# Substitutions in an antibody Fv against the chaperone TorD

A proline in a surface loop marks this site on TorD, a chaperone protein from Ferrimonas balearica. The starting antibody gathers its VH CDR-H2 side chains around that ring, while its other loops reach neighboring loops and an arginine-bearing helix. All structures and binding effects described here come from computational prediction, not laboratory measurement.

Target: MDEQEIREEVALAERRATLYWWFASMLCRELDSDQLNTLCSESGRVLLDALAEEPSLAPGCQKLRRALAGVQVLATPQLELAADYATAFLGDHLGSAPPYASVYVEPGGMMFQHPHQQMVQWLQQWQLAVSFDGNEPADHFAIMLDLMGNLVLKGVDSPEAQSAQSALLAEMLPPMRRWVTQCQRQPGFYAALAELLLAFVSLDQTLIEGEFSLAQ

Starting Fv: VH: QVQLVQSGAEVKKPGSSVKVSCKASGYTFTEYDIHWVRQAPGQGLEWMGIISPYSGRTYYNQRFKGRVTITADESTSTAYMELSSLRSEDTAVYYCARDRGYGPHFDYWGQGTLVTVSS VL: DIVMTQTPLSLSVTPGQPASISCRSSQSLLYRDGKTYLHWYLQKPGQSPQLLIYKVSNRFSGVPDRFSGSGSGTDFTLKISRVEAEDVGVYYCMQATHYPFTFGQGTKLEIK

Predicted structure:
């Protein structure tokens, strides 16, 4: 492999990791005013324009822009997003969508089940610390996305890390599809973000499967 | 309109098996778990087990010692409960019930299926 | 298995008067996520059970506001502020914190 091909692989991995970490940062807690301002700035516009170039991501990007525009005409946009986050993810009602894999794949939907235990093992294996509150279940989608970003970068030099990406996607996508469906019961910014996230992760899975097939 | 429609009453001999169906309509079948709960005549409610149709995973009440099998067919939106090695004590009304998760709570119930076990 | 004990087992109430039903579990129903998975059902005569209250105090859609739930740990209460004729039936508490899920023995509510 020549040096240009290596640089292109590293650049692609950095872009993928950046997107995984961006989604993790958007999901791990409600947006603060700085994050909202950045997302509404020219840099946020450029990011969403770039994502929308992919046809499968364009609908989610459009919904996210509409949701942002809708809150910006309100008196306290950040507080409206905080209320949306709480209603979508923190509620104790049937319409809430807690962002944990256990909720969507284990019978009964209890937290701290098999997906949590699997994530604890992977975080130990890859020597990564949880950046959340220590009591947070490890199968929070933001934590899974953060791990994926790390595996993407390590995968440049590690066949084990490349294989781990496929394993993590296989664990993450089935519960994520159910989670995104549940999010649509509470339309708004976070429902749009969840839809865009699923489209991105699904696209990335397809690209990884095509890449592995070609390498063989 | 959410509905859970169960198969009709059955009369069975001891030692045989029964398979009760629960046809779901009015919602996306794989978005909700299905439980089975029974009620012996004049008695309270007893939880038998759960299936998640999305994953196919199940949990059973160990009181039934492997006699209960719960399955789901996504193509027909139907859950099934099979109870084998029937005893007279298994005479009961058998209910299916739907839950969304988040600590299972049963929002919609089937109409119940009477299973009578007698010689 | 978690034993759920309801008191009283039978309750006779004059229409318009309040009613209260207690449910006690043999172990704490507090789960490690900080939530308590205790639910209440009503089975009216000749009908399937129906959900009233989930997770201790959340009223299910369509349930009148005269029904309320409270409690924590091992001790829980269902209250009806003003009993109506349609409230007759058997009330069950159920825990879903620990497998297998278990019900209380039921409380029969009758109108005087």
């Amino acid at each position: 492999m020549d040096e240009q091909e290596i640089r292109e692989e590293v650049a692609l991995a950095e872009r993928r990791a950046t997107l995984y970490w961006w989604f993790a940062s958007m999901l791990c807690r409600e947006l603060d005013s700085d994050q909202l301002n950045t997302l509404c700035s020219e840099s946020g516009r450029v990011l969403l324009d770039a994502l929308a170039e992919e046809p499968s991501l364009a609908p989610g990007c459009q919904k996210l822009r509409r949701a942002l525009a809708g809150v910006q005409v309100l008196a306290t946009p950040q507080l409206e997003l905080a209320a949306d986050y709480a209603t979508a993810f923190l509620g104790d009602h049937l319409g809430s969508a807690p962002p944990y894999a256990s909720v969507y794949v284990e019978p009964g939907g209890m937290m701290f089940q098999h997906p949590h235990q699997q994530m604890v093992q992977w975080l130990q294996q890859w020597q990564l610390a949880v950046s959340f509150d220590g009591n947070e279940p490890a199968d929070h989608f933001a934590i899974m996305l953060d791990l994926m970003g790390n595996l993407v970068l390590k995968g440049v030099d590690s066949p084990e890390a490349q294989s781990a990406q496929s394993a993590l996607l296989a664990e993450m996508l089935p519960p994520m599809r159910r989670w995104v469906t549940q999010c649509q019961r509470q339309p708004g910014f976070y429902a749009a973000l969840a839809e865009l996230l699923l489209a991105f992760v699904s696209l990335d899975q397809t690209l990884i499967e095509g890449e592995f097939s070609l390498a063989q | 309109q959410v509905q859970l429609v169960q198969s009709g009453a059955e009369v069975k001999k001891p030692g045989s098996s029964v398979k009760v169906s629960c046809k779901a309509s009015g919602y996306t079948f794989t978005e909700y778990d299905i439980h089975w709960v029974r009620q012996a005549p004049g008695q309270g409610l007893e939880w038998m087990g759960i299936i998640s149709p999305y994953s196919g995973r199940t949990y059973y009440n160990q009181r039934f010692k492997g006699r209960v099998t719960i399955t789901a067919d996504e193509s027909t939106s139907t859950a099934y409960m099979e109870l084998s090695s029937l005893r007279s004590e298994d005479t009961a009304v058998y209910y299916c019930a739907r839950d969304r998760g988040y600590g299972p709570h049963f929002d919609y119930w089937g109409q119940g299926t009477l299973v009578t076990v007698s010689s | 298995d978690i034993v759920m004990t309801q008191t009283p087992l039978s309750l006779s109430v004059t229409p318009g008067q309040p009613a209260s039903i207690s449910c006690r579990s043999s172990q704490s129903l507090l789960y490690r996520d900080g939530k308590t998975y205790l639910h209440w059902y009503l089975q009216k005569p000749g009908q399937s059970p129906q959900l009233l209250i989930y997770k201790v105090s959340n009223r299910f859609s369509g349930v009148p506001d005269r029904f309320s739930g409270s409690g924590s740990g091992t001790d829980f209460t269902l209250k009806i502020s003003r009993v109506e004729a349609e409230d007759v039936g058997v009330y069950y508490c159920m825990q879903a914190t620990h497998y297998p899920f278990t019900f209380g023995q039921g409380t029969k509510l009758e109108i005087k």

Numbering runs sequentially along each chain, not by an antibody scheme. Binder residues are marked VH or VL. Each candidate is built on the template, the best design so far.

## VH E31D+R100E

VH Glu31 makes a backbone hydrogen bond with TorD Arg178. VH Arg100 hydrogen-bonds to TorD Gln182 but lies near the like-charged Arg185. As I read the prediction, this pair is a loss for binding. An acid near an arginine sounds attractive, but the candidate has no reliable docking geometry to show what happens. The template stays.

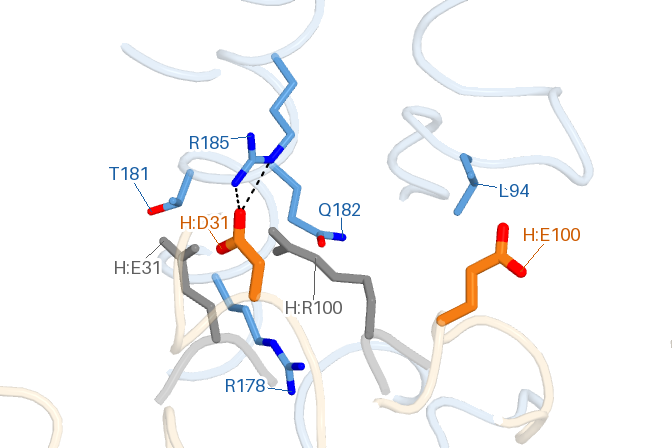
VH E31D+R100E near TorD Arg178, Gln182 and Arg185, with old side chains gray, new ones orange and target residues blue. Throughout, dashed lines are the polar contacts of just the one model drawn; the description keeps to bonds found in a majority of the models.

## VH E31D + VL T97L+H98Q

VH Glu31, the partner of TorD Arg178, is shortened. In CDR-L3, VL Thr97 grazes TorD Met110, and VL His98 has no lasting contact. The computed effect on binding is strongly unfavorable. The complex is too uncertain to trace the loss to any one substitution, and none is kept.

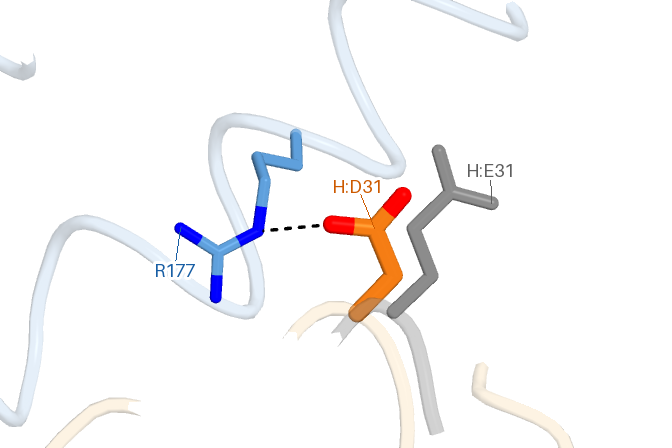
VH E31D near TorD Arg177, with the old binder laid onto the new pose.

## VH T30D+E31D+S52T

VH Thr30 brushes TorD Arg178, VH Glu31 bonds to it, and VH Ser52 rests against TorD Pro107. With these substitutions, the binder is predicted to hold the target less tightly. No dependable pose emerges to explain why, and the template stays.

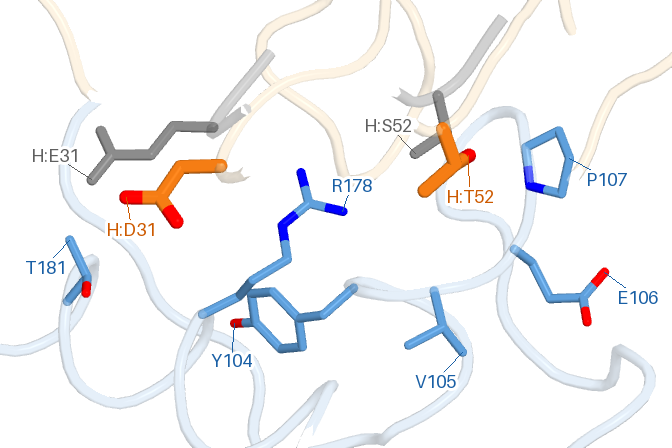
VH S52T and E31D with TorD Val105, Glu106, Pro107 and Arg178.

## VH E31D+Y102S

E31D now accompanies a CDR-H3 substitution. VH Tyr102 lies against TorD Pro98 and Val103 and hydrogen-bonds to the backbones of Ser96 and Gly108. Relative to the template, this variant probably reduces modelled binding.

VH Asp31 keeps the backbone bond to TorD Arg178, but VH Ser102 only skims TorD Gly108. Serine seems too short to cover the surface the ring occupies. The candidate is set aside.

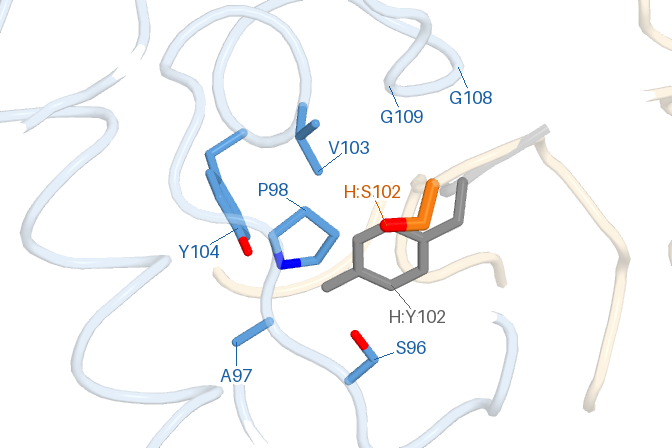
VH Y102S among TorD Ser96, Pro98, Val103 and Gly108.

## VH E31D + VL Y99W+F101L

Here E31D joins substitutions at VL Tyr99, which hydrogen-bonds to the backbone of TorD Pro107, and VL Phe101, which has no steady partner. The way I see it, this set is a predicted gain, and it becomes the template.

VH Asp31 keeps its backbone bond and adds a salt bridge to TorD Arg185. VL Trp99 merely grazes TorD Pro107, and VL Leu101 stays out of contact. VH Arg100 loses its bond to TorD Gln182 but also escapes Arg185, while VH Tyr102 loses its backbone bond to TorD Gly108. Better charge pairing may explain the gain, though E31D also appears in every earlier candidate, so its company matters.

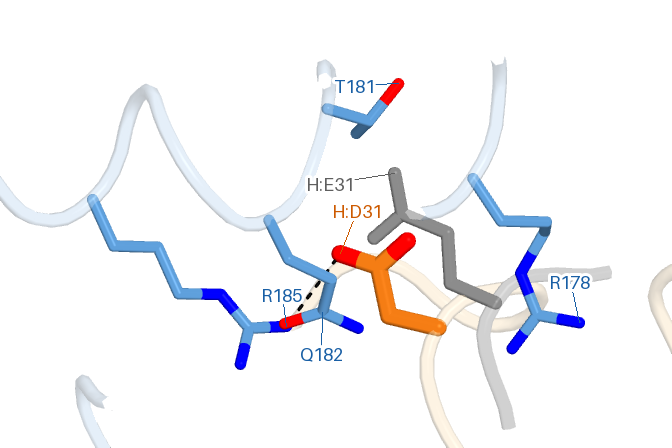
VH E31D with TorD Arg178, Gln182 and Arg185.

## VH R100Y+Y102R + VL W99Y+L101F

Arginine and tyrosine trade places in CDR-H3, where VH Arg100 contacts TorD Leu94 and VH Tyr102 covers TorD Pro98 and Val103. Both VL positions, which make little or no contact, revert. The computed effect is slightly favorable, and all four substitutions carry forward.

VH Arg102 lies against TorD Asp92 and Val103 and bonds to the Ser96 backbone. VH Tyr100 and VL Tyr99 lightly touch TorD Leu94 and Pro107, respectively. Arginine plausibly suits VH 102 by combining reach with hydrogen-bond donors, but its share is not isolated.

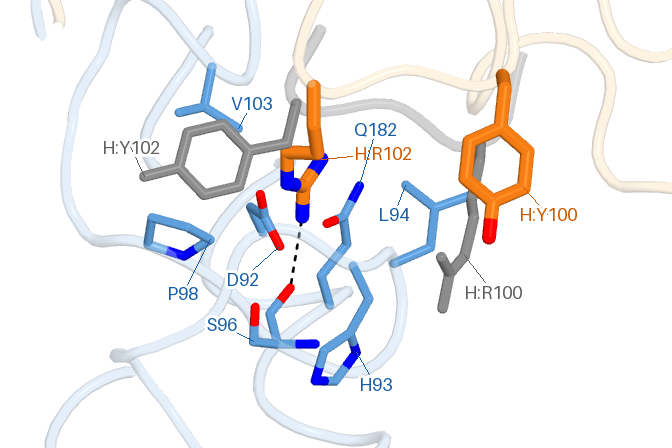
VH R100Y+Y102R with TorD Asp92, Leu94, Ser96 and Val103.

## VH D33I+T58F+R102N

VH Asp33 hydrogen-bonds to the backbone of TorD Gly108, VH Thr58 has no stable contact, and VH Arg102 spans TorD Asp92, Ser96 and Val103. With this set, the binder appears in the model to bind far less tightly.

No trustworthy pose results. Isoleucine cannot make a side-chain hydrogen bond, and asparagine lacks arginine's reach, so either could contribute. The template stays.

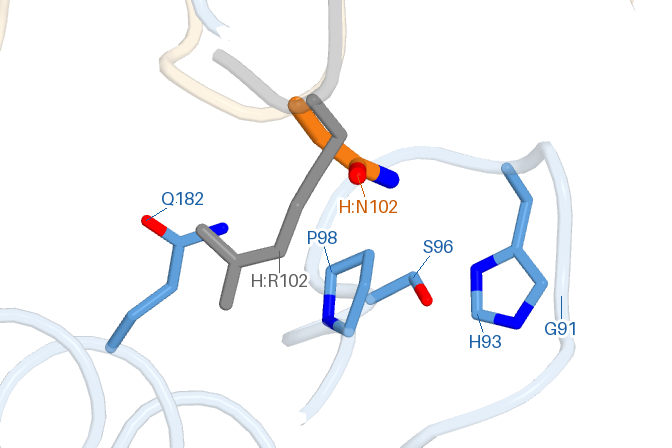
VH R102N near TorD His93, Ser96 and Pro98, with the old binder laid onto the new pose.

## VH T30D+T58K + VL H98K

VH Thr30 makes a backbone hydrogen bond with TorD Arg178, while VH Thr58 and VL His98 have no lasting contacts. This variant slightly improves predicted binding and becomes the template.

VH Asp30 keeps the backbone bond, neither lysine engages the target, and VH Asp31 gains a salt bridge to TorD Arg178. A more acidic CDR-H1 may better complement that basic helix.

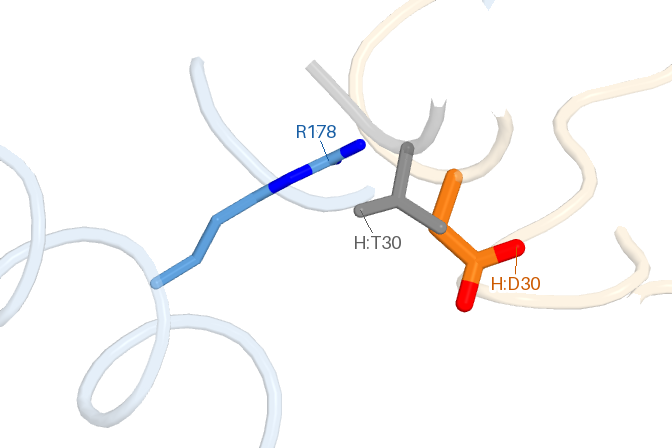
VH T30D beside TorD Arg178.

## VH Y27F + VL K98H

Neither VH Tyr27 nor VL Lys98 steadily touches TorD. I read this pair as a non-event for predicted binding, so the template stays.

The replacements also lack contacts. Elsewhere, VH Tyr100 gains hydrogen bonds to TorD Gln182 and Arg185, and VH Gly101 to TorD Gly109. Meanwhile, VH Asp30 loses its backbone bond and VL Lys35 its salt bridge. These shifts may cancel.

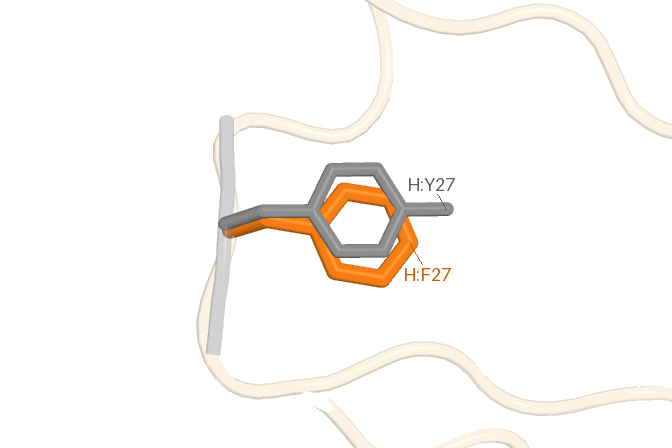
VH Y27F, with no target residue close enough to draw.

## VL K55Y

VL Lys55 in CDR-L2 forms a salt bridge with TorD Asp92. The computed effect of replacing it is essentially null, and the substitution is not kept.

VL Tyr55 finds no steady partner. The bridge may be dispensable because VL Lys35 also pairs with TorD Asp92, or because a new bridge from VH Asp31 to TorD Arg185 compensates.

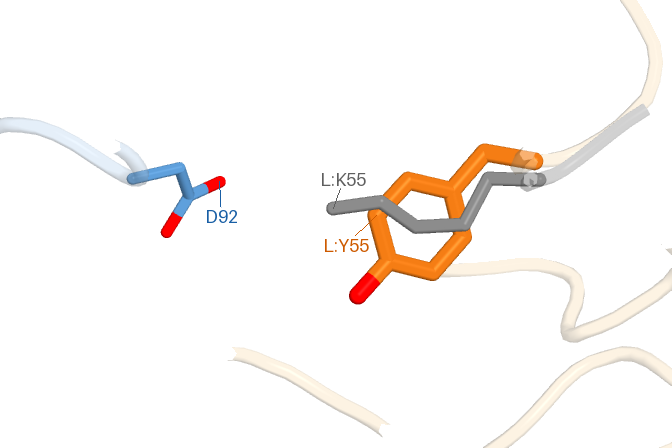
VL K55Y beside TorD Asp92.

## VH Y27F+S52T + VL K98H

VH Ser52, which rests on TorD Pro107, changes along with the non-contacting VH Tyr27 and VL Lys98. The binder is predicted to bind about as tightly, and the template stays.

VH Thr52 only brushes TorD Val105 through Gly108 and Arg178. VH Arg57 loses its salt bridge to TorD Glu106, while VH Asp31 gains one to TorD Arg185, perhaps an even trade. This candidate contains all of VH T30D+E31D+S52T, so that set's earlier loss seems to depend on background.

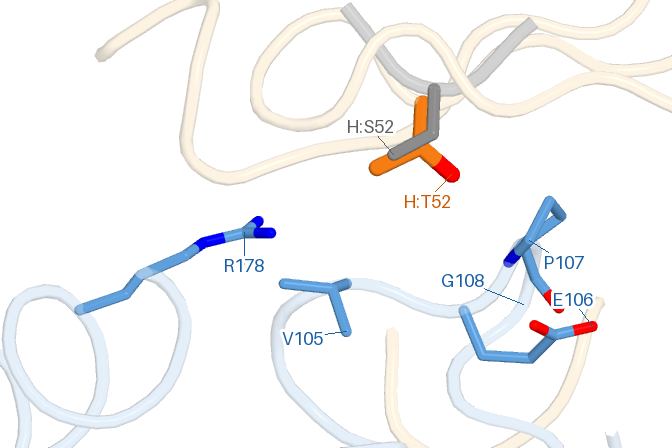
VH S52T with TorD Val105 through Gly108 and Arg178.

## VL K35R+K98H

VL Lys35 in CDR-L1 lies against TorD Asp92 in a salt bridge, and VL Lys98 has no partner. This pair slightly improves modelled binding over the template and carries forward.

VL Arg35 keeps both interactions, and VL His98 makes none. VL Asp33 gains contact with TorD Met111, while VH Asp30 loses its backbone bond. Arginine's broad guanidinium group may fit the carboxylate better. Other candidates carrying K98H are neutral, which points toward K35R without isolating it.

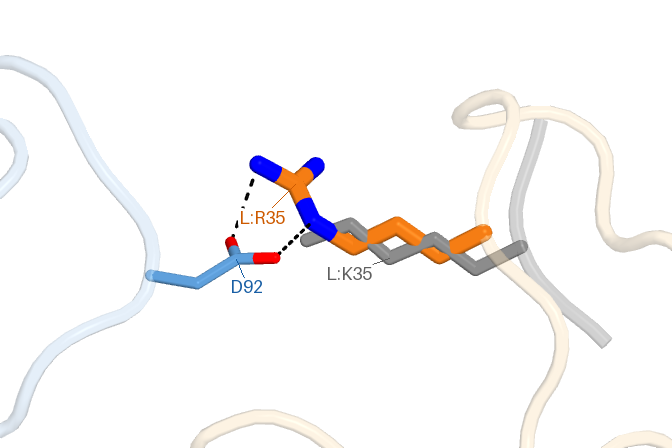
VL K35R beside TorD Asp92.

## VH Y100F

VH Tyr100 leans on TorD Leu94 and hydrogen-bonds to Arg185. As I see it, removing the hydroxyl is a non-event for computed binding, and tyrosine stays.

VH Phe100 retains the leucine contact, suggesting that the hydrogen bond adds little. In CDR-H1, VH Asp31 releases TorD Arg178 as VH Asp30 regains its backbone bond there.

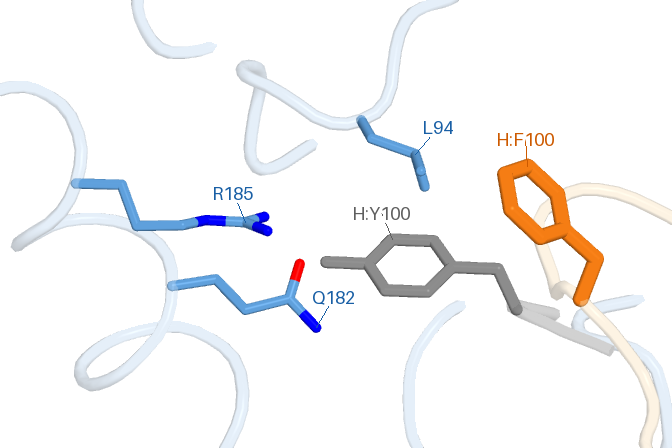
VH Y100F with TorD Leu94, Gln182 and Arg185.

## VH Y100I

This substitution removes the whole ring with which VH Tyr100 spans TorD Leu94 and Arg185. The predicted effect is about nil, and the template stays.

VH Ile100 still meets TorD Leu94, so nonpolar contact seems to suffice without aromaticity.

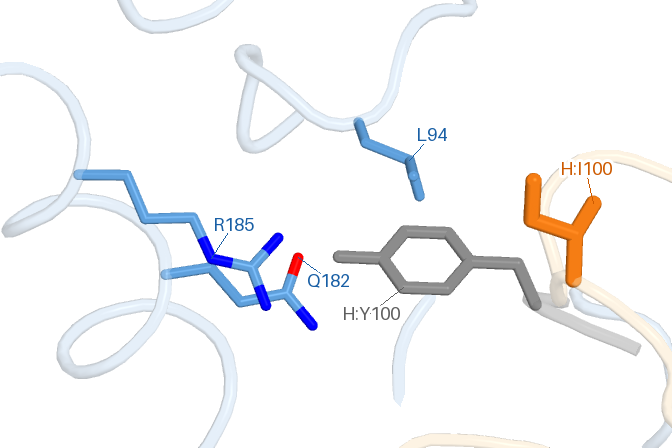
VH Y100I with TorD Leu94, Gln182 and Arg185.

## The resulting design

The best design is the VL K35R+K98H candidate: VH: QVQLVQSGAEVKKPGSSVKVSCKASGYTFDDYDIHWVRQAPGQGLEWMGIISPYSGRKYYNQRFKGRVTITADESTSTAYMELSSLRSEDTAVYYCARDYGRGPHFDYWGQGTLVTVSS VL: DIVMTQTPLSLSVTPGQPASISCRSSQSLLYRDGRTYLHWYLQKPGQSPQLLIYKVSNRFSGVPDRFSGSGSGTDFTLKISRVEAEDVGVYYCMQATHYPFTFGQGTKLEIK

It differs from the start by VH T30D+E31D+T58K+R100Y+Y102R and VL K35R. Its predicted binding is far better than the starting Fv's, with moderate confidence in the modelled interface.

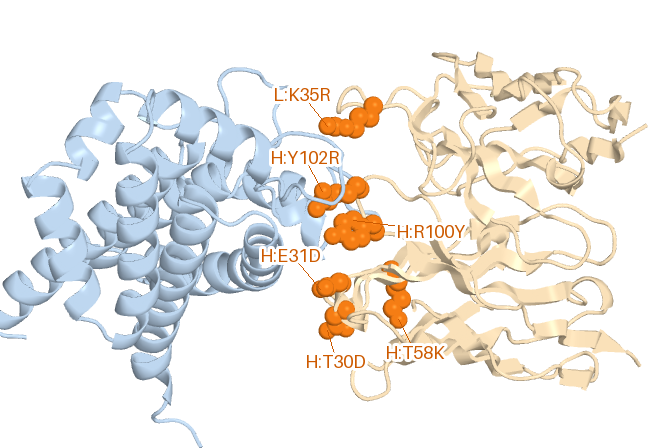
The final complex, with TorD pale blue, the binder pale orange and side chains that differ from the start as orange spheres.

## What TorD wants from a binder

The favored models enclose TorD Pro107 with VH Ile50, Ser52, Arg57 and Tyr59, while VH Asp33 and the CDR-H3 backbone hydrogen-bond to the glycines that follow it. VH Tyr54 covers TorD Pro174, and VL Tyr31 and Tyr37 cover TorD Met110. Most of these positions are never varied, so their importance is inferred from contacts.

The predictions favor aspartates at VH 30 and 31 near the basic helix, and a long hydrogen-bond donor such as arginine at VH 102. They accept either aromatic or aliphatic bulk at VH 100 against TorD Leu94. Opposite TorD Asp92 they lean toward arginine at VL 35, while the charge at VL 55 appears optional.

They disfavor candidates that shorten VH 102, put an acid at VH 100, make VH 33 hydrophobic or carry VL T97L+H98Q, although each of these cautions comes from combined substitutions.